# Designing a nanobody against an HTH cro/C1-type domain

The target is an HTH cro/C1-type domain-containing protein from Microbacteriaceae.

Target sequence: MQTNDSSQDGVILSIELLRIARGMTRKDLAEKLGKDQFWIGHRMNNRVMFKFHEIEAIAAAFGLTIEQFLAVPDAIPQPMQAVAS

Starting nanobody, numbered sequentially along the chain: QVQLVESGGGSVQAGGSLRLSCAASGNVSSLKDMGWFRQGPGKEREGVASILLSDGSPYYTDSVKGRFTISQDNAKNTIYLQMNSLKPEDTAMYFCAGFEDYDFDYSPGSDNTYWGRGTQVTVSS

The predicted pose of the binder on its target:
């Protein structure tokens, strides 16, 4: 059985970094999209894949283009990375 | 079309347990997700727990985590909610919901969402 975990891991990380920076819970983000905590929860637990139009809506909710949204993990420093090596 | 029938509600003292059941019938193969919602007196309906029918993965609202367990019996097209350590604030009408898509659209009147009639749970102090 093949999952798409690595490609969606980036989307999940972008969501976490952006929502935390803006003081939002996962539930707050879901409600902004007209969804509930279960919608976001199953996706953030990597049990349901985000559809492309959902990723577009999330990026727009943060005021970003999809390219900017997907690049968020690359733009944010990883201070624990230096320590863990 | 899908029809959902809840059972197992009742009255218990605080600290007690109840097990709710929701049996699905009709075009059940169209369902992807099922869950429990509740509405207390003078409150809005809130989500309690959700389960993905494909693999049994659960998700819980924070207020019930560790006390409630959602599960499924695919052979019977039935989900369960085991409610332990019940509190008076758990008193509510509990509704079963079923969803045809992973869009999880809980909006009233959604065409791809099905609701049961509800079962009353009353927890006395």

Every structure here, and every gain, loss or tie, is a computational estimate rather than a measurement.

## Design 1

Problem: What do S30I in CDR1 and Y59V in CDR2 do to the starting nanobody?

Solution: They are expected to enhance affinity, and this design becomes the reference. Val59 rests against the target's Phe38, Gly41 and His42 just as tyrosine did, so a compact hydrophobic group seems sufficient. Position 30 makes no lasting contact either way, leaving the gain unexplained.

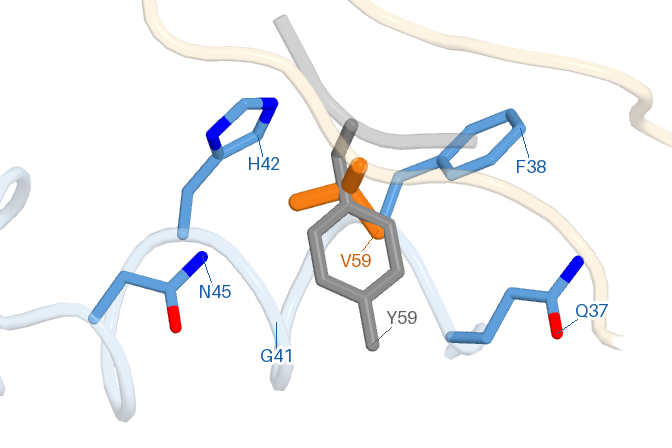
Y59V beside target Phe38, Gly41 and His42, with the old side chain gray, the new one orange and target residues blue. Throughout, dashed lines are the polar contacts of just the one model drawn; the text goes by what most predictions agree on, which may be fewer bonds.

## Design 2

Problem: How does the reference respond to L52Q in CDR2 with F104Y in CDR3?

Solution: The calculation strongly disfavors the pair and finds no reliable binding mode. In the reference, Leu52 lies against target His42, Arg47 and Val48, and Phe104 against Phe38, Trp39 and His42. Both replacements add polarity at nonpolar contacts, so either could be responsible.

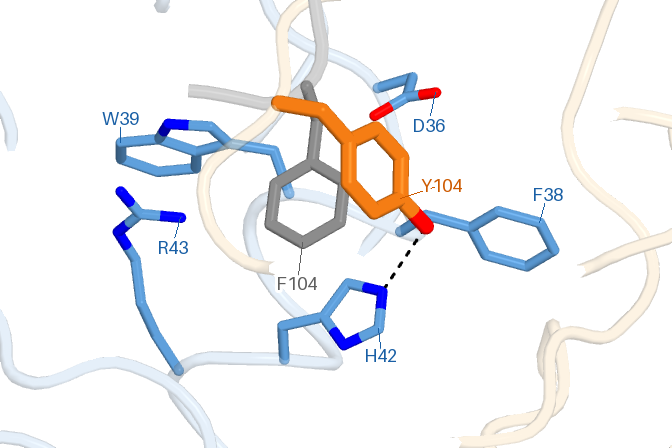
F104Y with target Phe38, Trp39 and His42.

## Design 3

Problem: What follows from S50R in CDR2 together with F104I?

Solution: Affinity is expected to fall sharply, and the complex cannot be modelled with confidence. Ser50 normally touches target Phe38 and hydrogen-bonds to His42, in a space that may be too tight for arginine. Isoleucine, meanwhile, lacks the flat face Phe104 offers the target's rings.

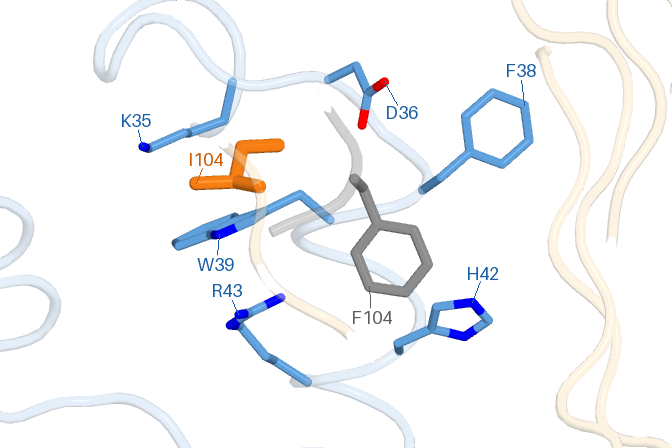
F104I near target Phe38, Trp39 and His42.

## Design 4

Problem: How does CDR2 take L52I and V59D?

Solution: This design is heavily disfavored, with no dependable placement on the target. Aspartate would put a charge where Val59 meets target Phe38, a plausible penalty. Isoleucine stays hydrophobic but branches nearer the backbone than leucine, which could alter the fit at target Val48.

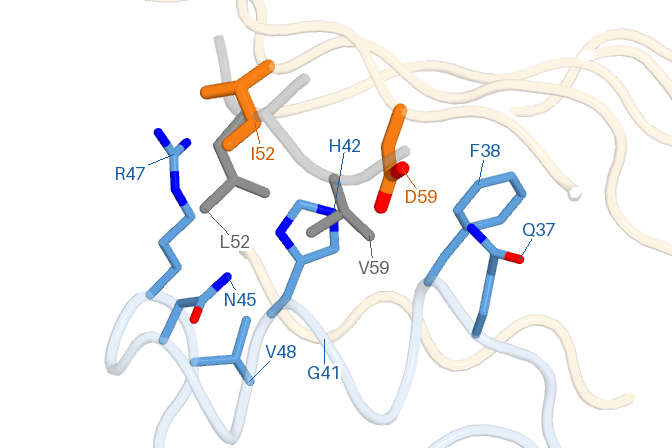
V59D and L52I among target Phe38, Gly41, His42, Arg47 and Val48.

## Design 5

Problem: What happens when V59Y restores tyrosine and N112Q alters CDR3?

Solution: The combination is expected to reduce affinity. Tyr59 covers the same target residues as valine, and position 112 has no stable contact before or after. The binder's Ser57, however, loses its hydrogen bond to target Arg47, which may contribute to the decline.

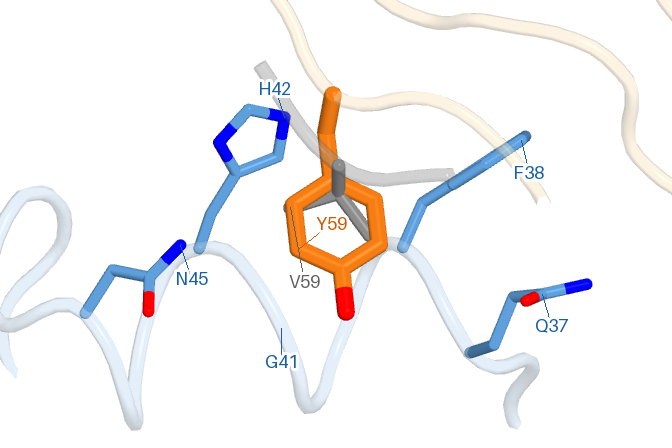
V59Y beside target Phe38, Gly41 and His42.

## Design 6

Problem: And if V59Y is paired with F104Y?

Solution: Predicted affinity is essentially unchanged, so the reference stays. Tyr59 trades target His42 for Gln37, while Tyr104 keeps Phe38 and Trp39 but also leaves His42. Two new hydrogen bonds may compensate: the binder's Gly47 backbone to target Gln37, and its Tyr106 to target Asp36. Since Tyr104 is tolerated here, L52Q becomes the likelier cause in design 2.

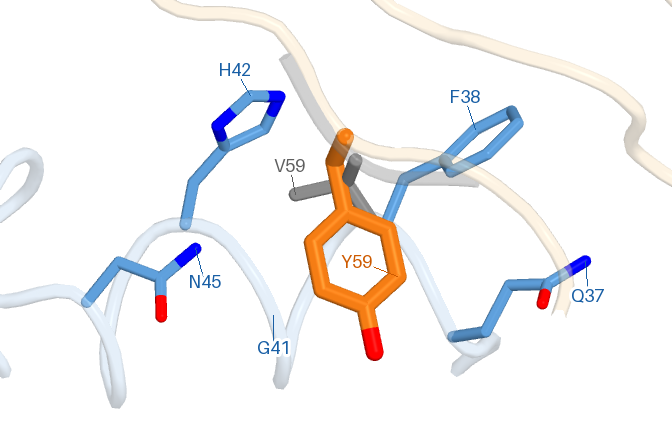
V59Y with target Gln37, Phe38, Gly41 and His42.

## Design 7

Problem: What is the effect of two methionines, V59M and F104M?

Solution: A large loss of affinity is expected, and no convincing complex emerges. Val59 and Phe104 both contact target Phe38 and His42. Methionine preserves their hydrophobicity, but its flexible chain may fit these rings less well.

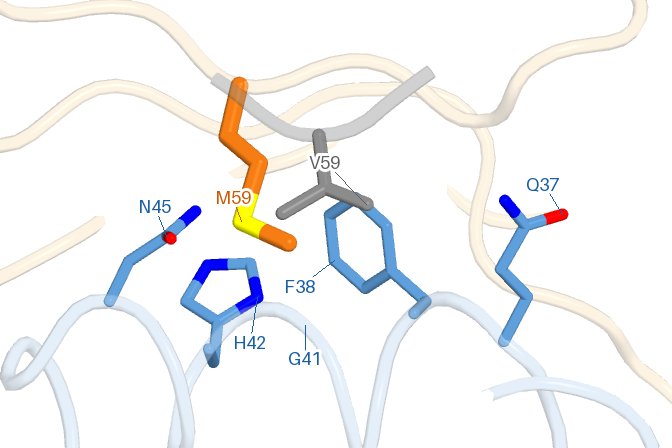
V59M near target Phe38, Gly41 and His42.

## Design 8

Problem: How do S50L and S57Q, both in CDR2, fare?

Solution: They are strongly disfavored, and the nanobody's position becomes uncertain. The two serines hydrogen-bond to target His42 and Arg47, respectively. Leucine's side chain cannot make such a bond, and glutamine may be too long to reproduce the other.

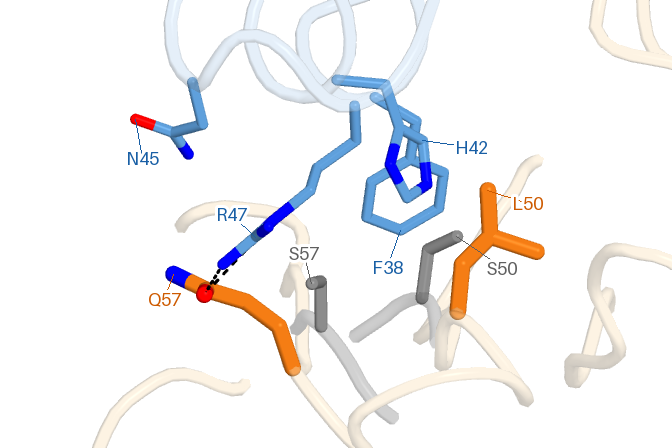
S50L and S57Q with target Phe38, His42 and Arg47.

## Design 9

Problem: What comes of D55S in CDR2 with F104V?

Solution: The calculation disfavors them. Asp55 forms a salt bridge with target Arg47, which neutral Ser55 only grazes, and Ser57 loses its hydrogen bond to that arginine. Val104 no longer holds against target Phe38, Trp39 or His42. A new salt bridge from the binder's Asp103 to target Lys35 apparently cannot offset these losses.

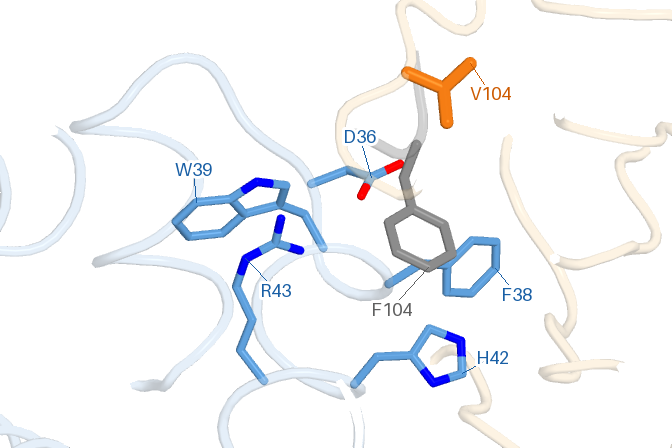
F104V near target Phe38, Trp39 and His42.

## Design 10

Problem: What do I51S and D55E change in CDR2?

Solution: They are expected to reduce affinity greatly, although the contacts do not show why. Glu55 keeps the salt bridge to target Arg47, position 51 still just brushes His42, and the binder's Tyr106 gains a hydrogen bond to target Asp36. Residue 51 usually points into a nanobody's core, so serine might loosen the loop's support.

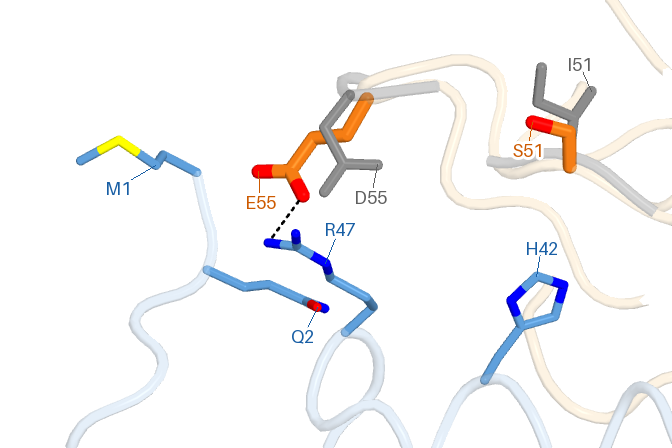
D55E and I51S with target His42 and Arg47.

## Design 11

Problem: What if S50L is combined with D103Q in CDR3?

Solution: The result is strongly disfavored and yields no trustworthy structure of the complex. Asp103 pairs with target Lys51 but also sits near the like-charged Glu54; glutamine would remove both attraction and repulsion. S50L, shared with design 8, is a suspect, though it is not tested alone.

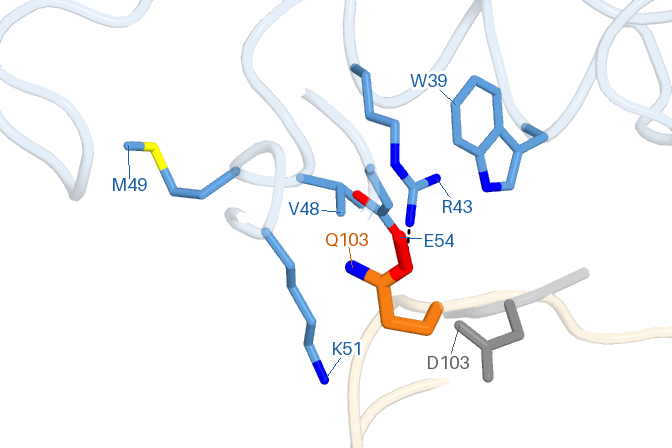
D103Q near target Lys51 and Glu54.

## Design 12

Problem: How does the calculation judge L52R with F104V?

Solution: Very unfavorably, with no reliable binding mode. Arginine would bring positive charge to where Leu52 lies against target Arg47. Valine has already lost the Phe104 contacts in design 9, so both loops may be compromised.

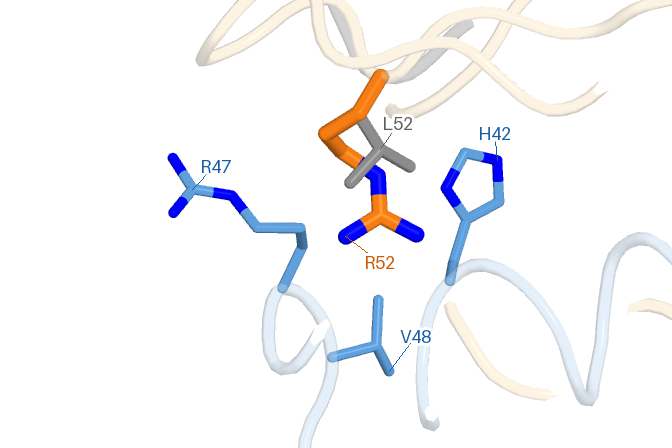
L52R laid onto the reference's pose, beside target His42, Arg47 and Val48.

## Design 13

Problem: What results from shortening two CDR2 side chains, L52V and D55A?

Solution: Expected affinity drops steeply, and the nanobody cannot be placed confidently. Valine may fall short of the target's His42, Arg47 and Val48, and alanine cannot form a salt bridge. Both replacements could thus weaken the hold on Arg47.

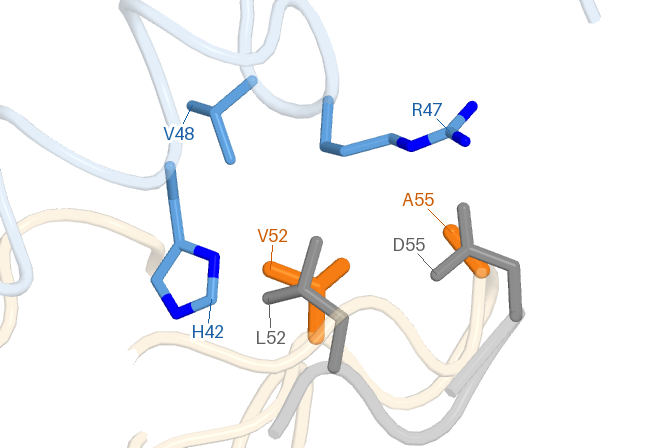
L52V and D55A with target His42, Arg47 and Val48.

## Design 14

Problem: What does F104Y do alongside N112R?

Solution: The calculation favors the pair, making this the new reference. As in design 6, Tyr104 contacts target Phe38 and Trp39 but not His42, and the binder's Tyr106 gains a hydrogen bond to target Asp36. That bond may help, though it also appears in the disfavored design 10. Arg112, like asparagine, makes no persistent contact, and neither replacement can claim the gain alone.

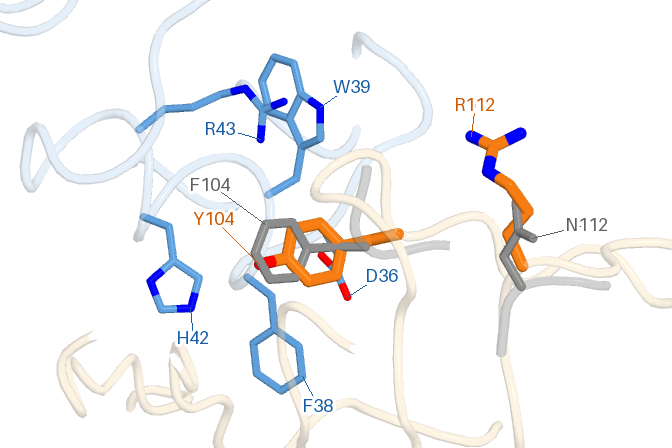
F104Y and N112R, with target Asp36, Phe38, Trp39 and His42.

## Design 15

Problem: How do D103N and Y104R affect CDR3?

Solution: They are expected to enhance affinity, and both carry forward into the reference. Arg104 still lies against target Phe38 and Trp39 and adds a salt bridge to Asp36; its flat, charged tip plausibly suits aromatic rings beside an acid. Asn103 gives up the salt bridge to target Lys51, escapes repulsion from Glu54 and makes a backbone hydrogen bond to Lys35.

Elsewhere in the binder, Ser50 now packs against target His42, while Phe37 leaves target Phe38 and Tyr106 stops packing against Asp36.

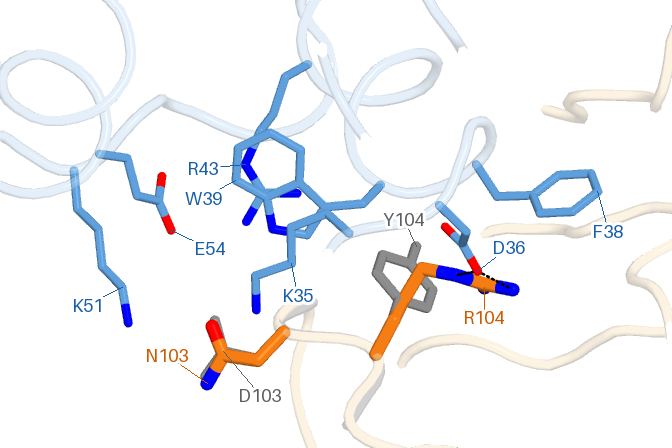
Y104R and D103N among target Lys35, Asp36, Phe38, Trp39, Lys51 and Glu54.

## Design 16

Problem: What happens when S50E and L52K put charges into CDR2?

Solution: A large reduction in affinity is expected. The nanobody sits differently on the target, although Glu50 retains serine's contacts with Phe38 and His42, including the hydrogen bond. Lys52 loses leucine's hold on target His42, Arg47 and Val48, perhaps because Arg47 repels it.

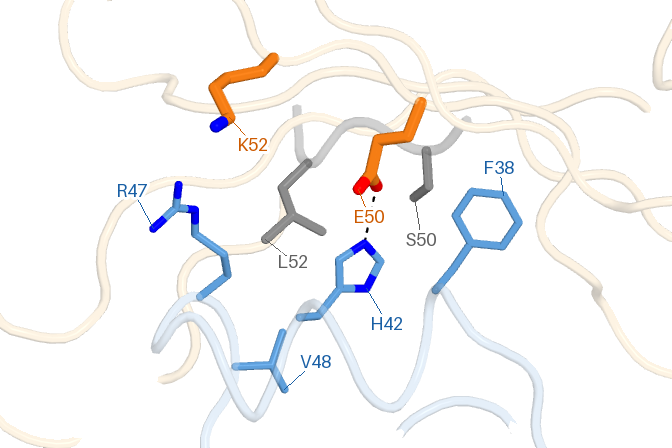
S50E and L52K with target Phe38, His42, Arg47 and Val48.

## Design 17

Problem: Where do D55W and R104K lead?

Solution: To a strongly disfavored design with no dependable predicted complex. Tryptophan cannot reproduce the Asp55 salt bridge to target Arg47. Lysine keeps a positive charge for target Asp36 but lacks arginine's flat tip for Phe38 and Trp39. Either change could matter.

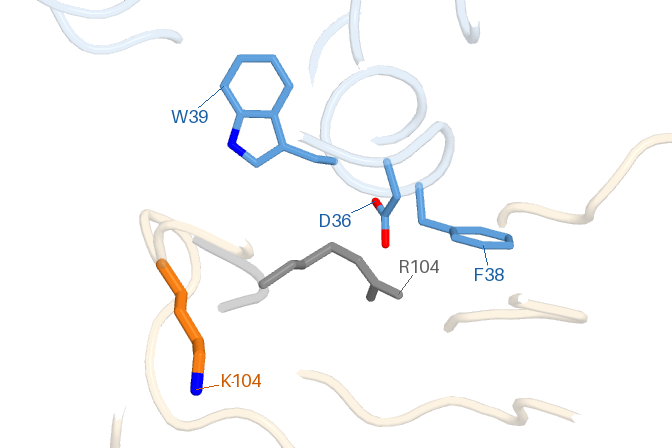
R104K laid onto the reference's pose, beside target Asp36, Phe38 and Trp39.

## What this target wants

Design 15 is the best overall and is favored over the start by a wide margin. It carries S30I, Y59V, D103N, F104R and N112R.

Final sequence: QVQLVESGGGSVQAGGSLRLSCAASGNVSILKDMGWFRQGPGKEREGVASILLSDGSPVYTDSVKGRFTISQDNAKNTIYLQMNSLKPEDTAMYFCAGFEDYNRDYSPGSDRTYWGRGTQVTVSS

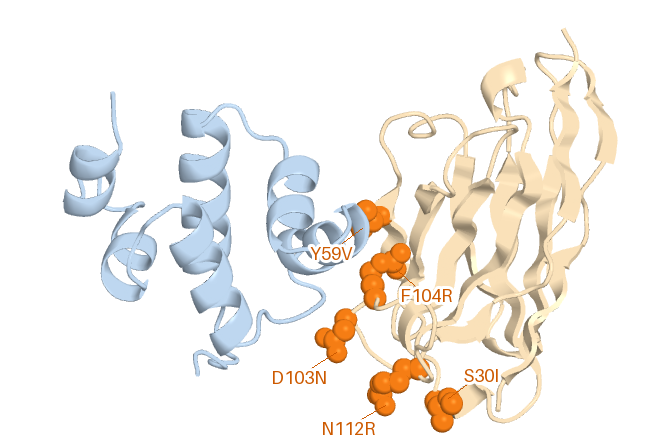
The final complex, with the target pale blue, the nanobody pale orange and side chains that differ from the start as orange spheres.

In CDR2, the predictions favor small, polar Ser50 at target His42, hydrophobic Leu52 against His42, Arg47 and Val48, and compact Val59 on Phe38, Gly41 and His42. Acidic Asp55 and the hydrogen-bonding Ser57 hold target Arg47. Nearby, framework Thr61 hydrogen-bonds to target Gln37.

In CDR3, they favor a large, flat-ended side chain at 104 against target Phe38 and Trp39, best of all arginine, paired with neutral Asn103. The binder's Arg104 and Tyr106 both engage target Asp36, while the backbones of its Tyr102 and Asn103 bond to target Arg43 and Lys35.

Because replacements always come in pairs, individual blame is uncertain. Still, the predictions argue against enlarging Ser50 or Ser57, replacing Ile51, Leu52 or Asp55, putting aspartate or methionine at 59, and using valine, isoleucine, methionine or lysine at 104.